Mutating a minibinder against a Clostridium symbiosum pyocin knob protein

The target, a pyocin knob domain-containing protein (possibly just one domain of it): MQIIVYHSKARKTMCGMGTFCLIGMISLQLTIQNGEMAFQELINSFNLNNATERKLYRAGNSATIKTLQNLPPAVSSGEVIIIWLPSLPDNSYGCQLLIHTSGAVQDVYLRHKYGSTWAGWGSFALS

The starting binder, 68 residues long: DRLKRILTKIGKKLGLSDEEIEEIYYELKEAKKEQENKGVKVKKVEEMSLNELIILVAQAIEAYKMSQ

Structure prediction before any mutation:
Amino acid sequence: MQIIVYHSKARKTMCGMGTFCLIGMISLQLTIQNGEMAFQELINSFNLNNATERKLYRAGNSATIKTLQNLPPAVSSGEVIIIWLPSLPDNSYGCQLLIHTSGAVQDVYLRHKYGSTWAGWGSFALS
Amino acid sequence: DRLKRILTKIGKKLGLSDEEIEEIYYELKEAKKEQENKGVKVKKVEEMSLNELIILVAQAIEAYKMSQ
Repeated sequence: MQIIVYHSKARKTMCGMGTFCLIGMISLQLTIQNGEMAFQELINSFNLNNATERKLYRAGNSATIKTLQNLPPAVSSGEVIIIWLPSLPDNSYGCQLLIHTSGAVQDVYLRHKYGSTWAGWGSFALS
Repeated sequence: DRLKRILTKIGKKLGLSDEEIEEIYYELKEAKKEQENKGVKVKKVEEMSLNELIILVAQAIEAYKMSQ
């Protein structure tokens, strides 16, 4: 059974008339329409371990970044955007994606949450 | 194209297969067409900043996973 065929069948069944099953896609539609500002929360004096709601968490300057807990160790200035990507509906499992911008430099970090535990931050390049 | 490249890099980091990445890319293109057909202004991919593209890709992956 091919993934494409099965996924198409499941999508039709779940969404009835073959429309997208888009309860999670409300945020995507707002992103398509409004760019990066959909569902944004500006954070200050904030612990990133609590950034587990379906929204964008943003710290827009270096002074604010210095007030945050549990950033990647290399992130000390600039701006960050954090996105929670849940794996379960109760937010006990999932990943944080962190976008770090400092001048012309952009880095992306990821870490996994499993229950009450957070793995360390890993980084990767977008080029 | 920039959208496909960013989706692929982030999707592979999150453990998605090539087939899942292709499905998400298809769904993104269809979602943008659907909004345009409703008369909603949709920002063109070539006009999006890198941060906007990363956010779009992350939210598309989330929506895909929630639809599974």

The site combined target helices with a largely hydrophobic set of strands. Binder helix 3 lay against target L28, L56, I83, L85 and I99, with polar links to target T101, Q106 and R54. Helix 1 covered target F124 and L126, and helix 2 reached target F20. All structures and binding effects here were computed, not measured. Each design was built on the baseline, meaning the best sequence up to that point, and compared with it.

With Q35->L/A60->S, predicted affinity came out ahead of the starting binder. In helix 2, Q35 had only grazed target Q29, whereas leucine packed against target I26 and L30, plausibly a better chemical match. S60 in helix 3 picked up faint contact with target M25 and L28. The pose also moved, and neither mutation could be credited alone. Both entered the baseline.

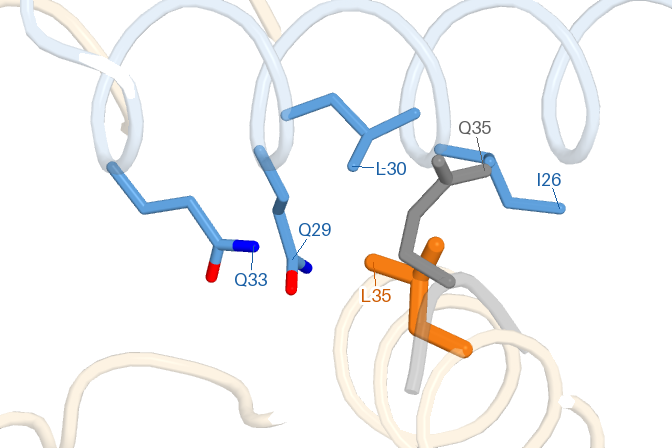
Q35->L with target I26, Q29, L30 and Q33, showing the old side chain in gray, the new one in orange and target residues in blue. In every panel, a dashed line is a polar contact in that particular model; some don't hold up in repeat predictions, and the text doesn't count them.

The E23->K/E62->A design was predicted to bind less strongly and was dropped. E62 in helix 3 had formed a salt bridge with target R54 and rested on target P86. Alanine only met target L85, although binder M66 took over the P86 contact. In helix 2, position 23 lost touch with target S8. The missing charge pair seemed the likelier cost.

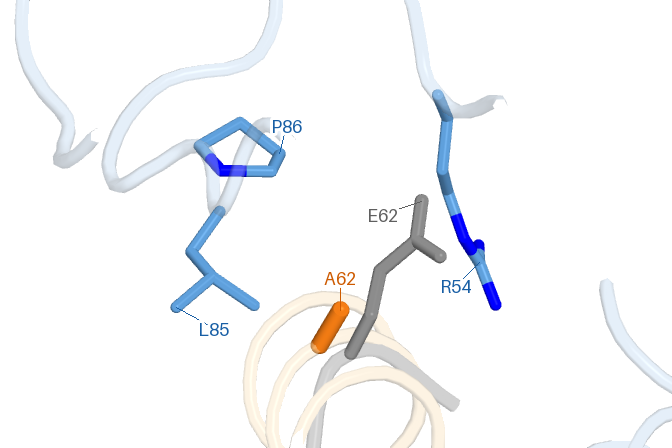
E62->A with target R54, L85 and P86.

Carrying I55->A/E62->K, the binder was predicted to attach far less firmly. I55 in helix 3 had sat among target M37, L56, I81 and I83. Alanine would leave much of that space empty, while lysine would put a positive charge beside target R54. No reliable pose emerged to test either explanation, and the baseline stayed.

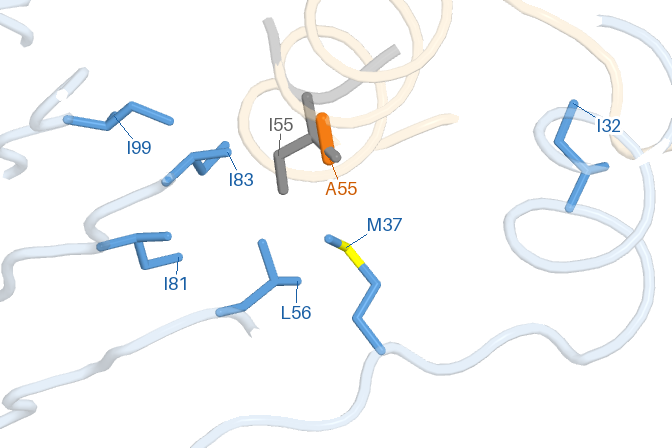
I55->A with target I32, M37, L56, I81, I83 and I99.

K13->V/K32->T compromised predicted binding and was discarded. Valine in helix 1 still lay on target F124, as the lysine had, and position 32 in helix 2 made no lasting contact either way. Binder N51 lost its hydrogen bond to target T101, but the contacts at the mutated positions did not explain the decline.

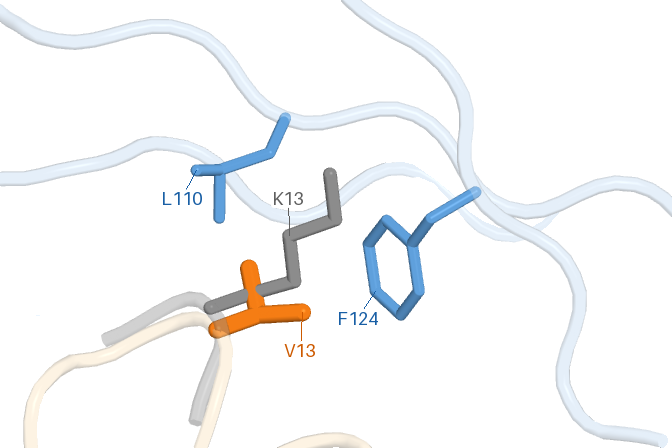
K13->V with target L110 and F124.

With E62->D/K65->R, modelled binding improved relative to the baseline. In a shifted pose, the shorter aspartate kept the salt bridge to target R54 and packed against that residue in place of target P86. Further along helix 3, R65 brushed target L85 as well as the P86 and S87 that lysine had skimmed. Keeping an acid opposite R54 probably mattered, though the gain belonged to the pair. Both were carried forward.

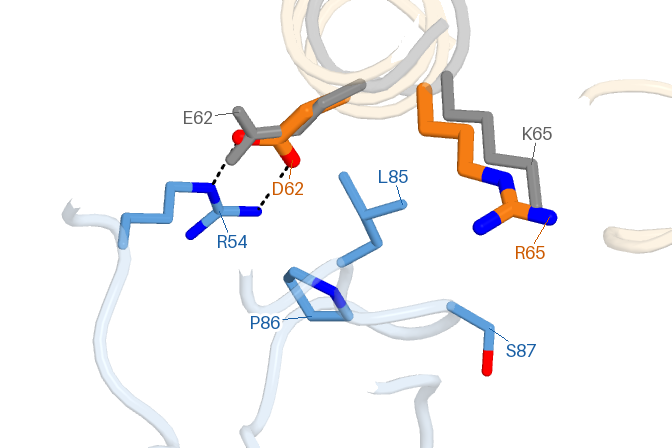
E62->D/K65->R with target R54, L85, P86 and S87.

The computed affinity of R5->W/Q59->V fell behind, so neither was kept. Tryptophan in helix 1 packed on target L126, which arginine had hardly reached. In helix 3, however, valine lost the contact Q59 had with target L28, perhaps because it was too short. The binder moved, giving up the hydrogen bond from its K9 to the target S127 backbone, its L28 contact with target M25 and its I55 contact with target I83.

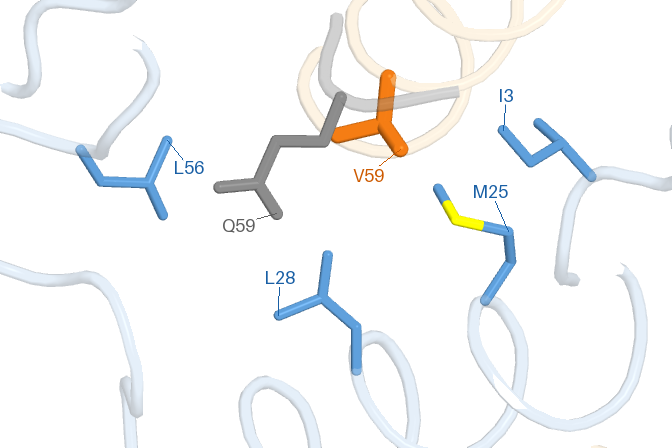
Q59->V with target I3, M25, L28 and L56.

The A31->I/K43->N design was expected to bind about as strongly as the baseline, which stayed in place. Isoleucine in helix 2 settled on target I26 and L30, where alanine had only grazed I26. In the loop, position 43 traded a backbone hydrogen bond with target Q33 for bonds to the backbone of target L30 and I32. Losses in the shifted pose may have cancelled these gains: binder K41, L56 and Q59 let go of target Q33, I32 and L28, respectively.

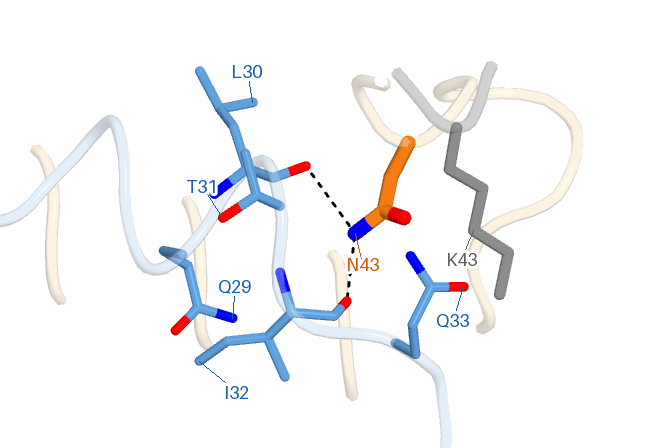
K43->N with target Q29, L30, T31, I32 and Q33.

Carrying I24->Y/N51->E, the binder was expected to hold far less firmly, and the pair was rejected. N51, early in helix 3, had hydrogen bonded to target T101 and Q106. The longer, charged glutamate made neither bond and lay against hydrophobic target I81. Y24 in helix 2 reached target C21, whereas isoleucine had skimmed target M25. The displaced binder also pulled its L14 off target C95 and L110, and its I55 off target I83.

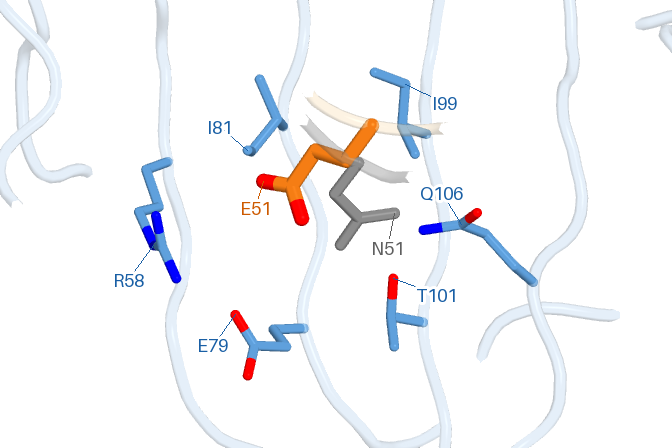
N51->E with target R58, E79, I81, I99, T101 and Q106.

E22->L/L35->S left predicted binding essentially untouched and was not adopted. Position 22 in helix 2 had no stable contact before or after. Serine gave up the leucine's packing on target I26, Q29 and L30, retaining just a trace with I26, and binder I55 left target I83. That so little changed suggested L35 was dispensable.

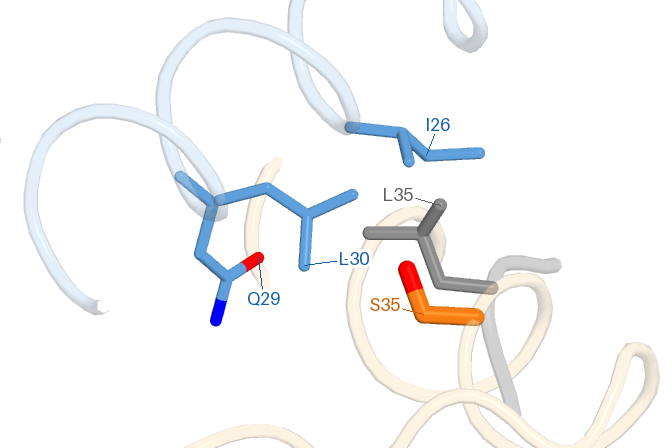
L35->S with target I26, Q29 and L30.

With L35->R/M66->P, modelled binding was impaired and the baseline stood. Arginine lost target I26 but kept L30 and hydrogen bonded to target Q29. M66 had packed on target R54, while proline merely grazed target C15. Proline lacks a backbone NH and may have disturbed the end of helix 3. In the altered pose, binder S67 gained a hydrogen bond to target R54 and binder I55 lost target I83.

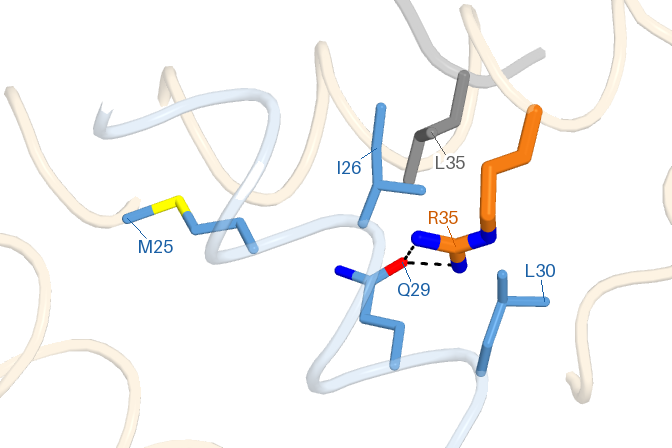
L35->R with target M25, I26, Q29 and L30.

For E23->K/N51->D, predicted affinity came out about even, leaving the baseline as it was. Position 23 stayed clear of the target. Aspartate lost the hydrogen bonds to target T101 and Q106 and only brushed target I81, I99 and V105. As the pose moved, binder L50 swapped target Q106 for V105, and binder L35 and L56 lost target I26 and I32. Since aspartate was tolerated, size may have mattered more at 51 than those bonds did.

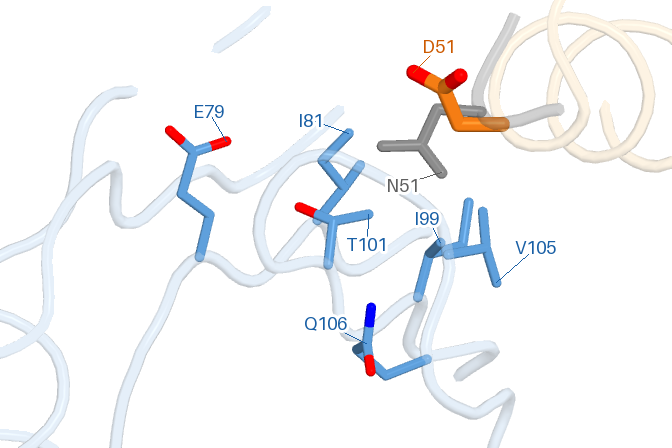
N51->D with target E79, I81, I99, T101, V105 and Q106.

The E27->Q/Q59->N design was predicted to bind more weakly and was set aside. Position 27 in helix 2 moved from target C21 to L22. Asparagine at 59 lost target L28 and barely reached target Q2 and I83, so, like valine, it may have been too short. The shift also separated binder K41 from target Q33 and binder L56 from target I32.

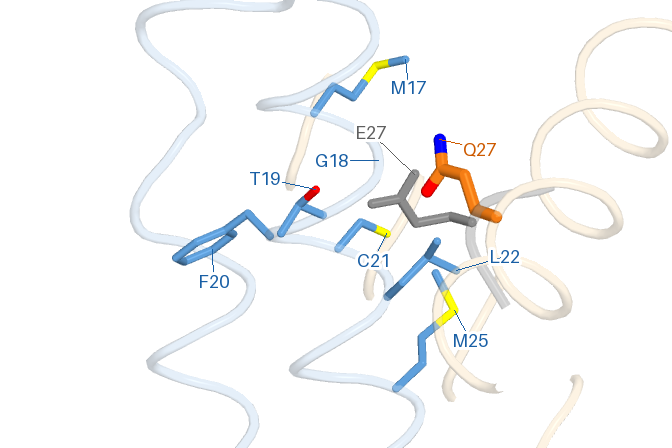
E27->Q with target M17, G18, T19, F20, C21, L22 and M25.

Carrying Q59->V/A63->P, the binder was predicted to attach much less firmly, and neither mutation was retained. Valine left target L28 for G24. Proline met target F20 where alanine had made no steady contact, but it probably distorted helix 3. The rearranged binder gained contacts, including a salt bridge from its E27 to target R11, while its L28, K41 and L56 lost target M25, Q33 and I32.

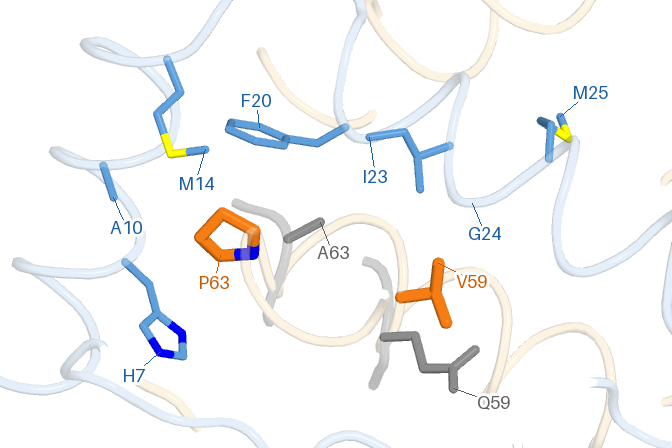
Q59->V/A63->P with target H7, A10, M14, F20, I23, G24 and M25.

L35->Q/M48->F made little difference to predicted binding, so the baseline held. Glutamine lost the packing on target I26, Q29 and L30, and phenylalanine in the loop lost the methionine's contact with target I32. The pose shifted, and binder K41, L56 and Q59 shed contacts too. These losses did not explain the even result, which cast more doubt on L35 as the sole source of the first design's gain.

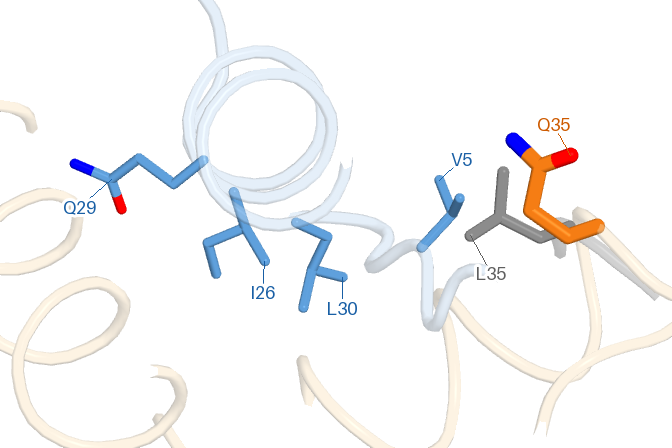
L35->Q with target V5, I26, Q29 and L30.

With N51->L/R65->Y, modelled binding was severely impaired and the pair was discarded. Leucine offered a bulkier, nonpolar side chain where asparagine had bonded to target T101 and Q106. Tyrosine put a ring where flexible arginine had skimmed target L85, P86 and S87. Without a trustworthy pose, the damage could not be assigned to either.

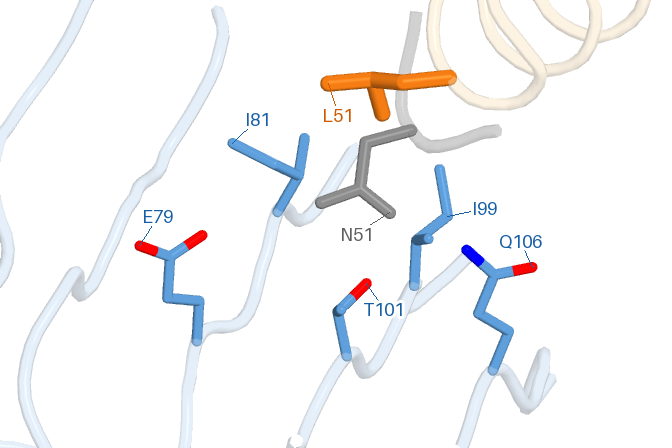
N51->L with target E79, I81, I99, T101 and Q106.

The computed affinity of L35->P/S67->P came out far behind, and both were dropped. P35 lost all the leucine's packing. P67, at the end of helix 3, met target M17, where serine had grazed target K9. Because serine and glutamine had been tolerated at 35, backbone disruption seemed likelier than the lost packing to be responsible. The binder shifted, its I6 gaining target L126 while its L14, K41 and I55 lost target L110, Q33 and I83.

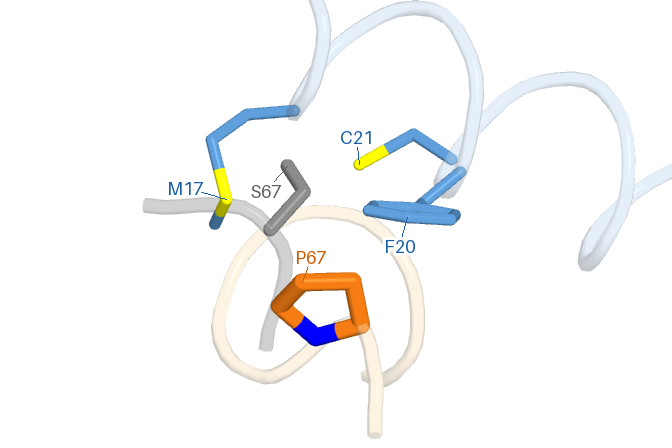
S67->P with target M17, F20 and C21, with the old binder laid onto the new pose.

The Q59->L/S67->E design was predicted to bind more strongly, and it became the baseline. Leucine kept the contact with target L28 that valine and asparagine had lost, plausibly combining enough reach with a fully hydrophobic surface. E67 lay near target R11 and K12, a suitable charge match, though contact was faint. Binder R65 gained a hydrogen bond to the target P86 backbone, and binder K43 and I55 gained packing on target Q33 and I32. Binder L14 lost target L110, and I55 lost target I83.

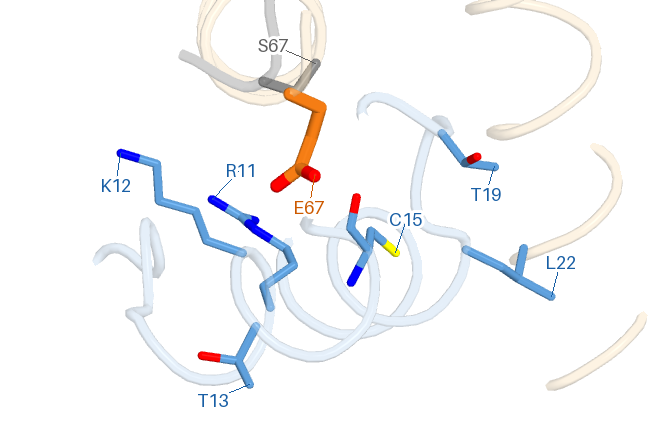
S67->E with target R11, K12, T13, C15, T19 and L22.

Carrying R5->Y/A58->L, the binder was expected to attach far less firmly, and the baseline remained. R5 had only brushed target L126 and S127, whereas A58 in helix 3 packed directly on target L85. Leucine may not have fitted there, but no dependable pose emerged to show a clash or clear the tyrosine.

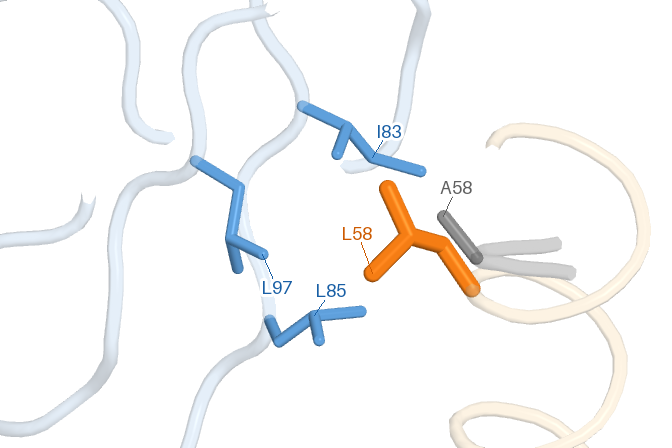
A58->L with target I83, L85 and L97.

The best design overall combined Q35->L/A60->S, E62->D/K65->R and Q59->L/S67->E. It had a confidently modelled interface and was predicted to bind far better than the starting binder.

Its sequence: DRLKRILTKIGKKLGLSDEEIEEIYYELKEAKKELENKGVKVKKVEEMSLNELIILVALSIDAYRMEQ

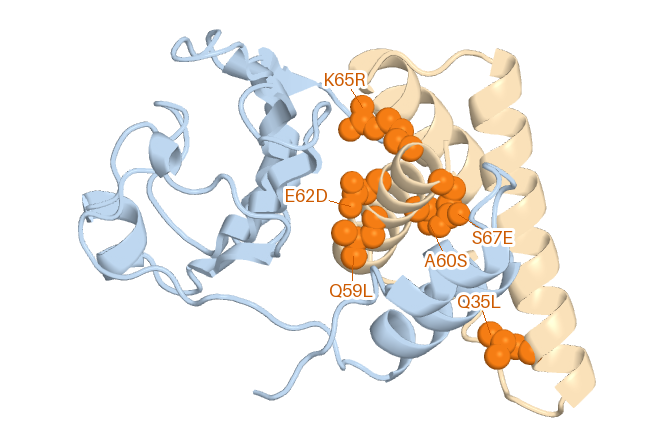
The whole final complex, with the target in pale blue, the binder in pale orange and side chains that differ from the start as orange spheres.

For this target, the predictions favored a hydrophobic face on binder helix 3. I54 covered target I99 and L126, I55 sat among target I32, M37, L56 and I81, and binder L56 and L59 shared target L28. Position 58 appeared to need a small side chain against target L85, and 59 one long enough to reach target L28. Binder I10, K13 and L14 added packing on target F124, L85 and C95, while the loop at K41 and K43 bonded to target Q33.

Around that core, the predictions favored an acid at binder 62 opposite target R54 and a small polar residue at 51, near target T101 and Q106. Arginine at 65 and glutamate at 67 each arrived in an improved design, and position 35 accepted leucine, serine or glutamine. They disfavored prolines in the helices, removing or reversing the charge at 62, shrinking 55 or 59, and enlarging 51 or 58. Every mutation was tried with a partner, so these preferences for single positions remained inferences.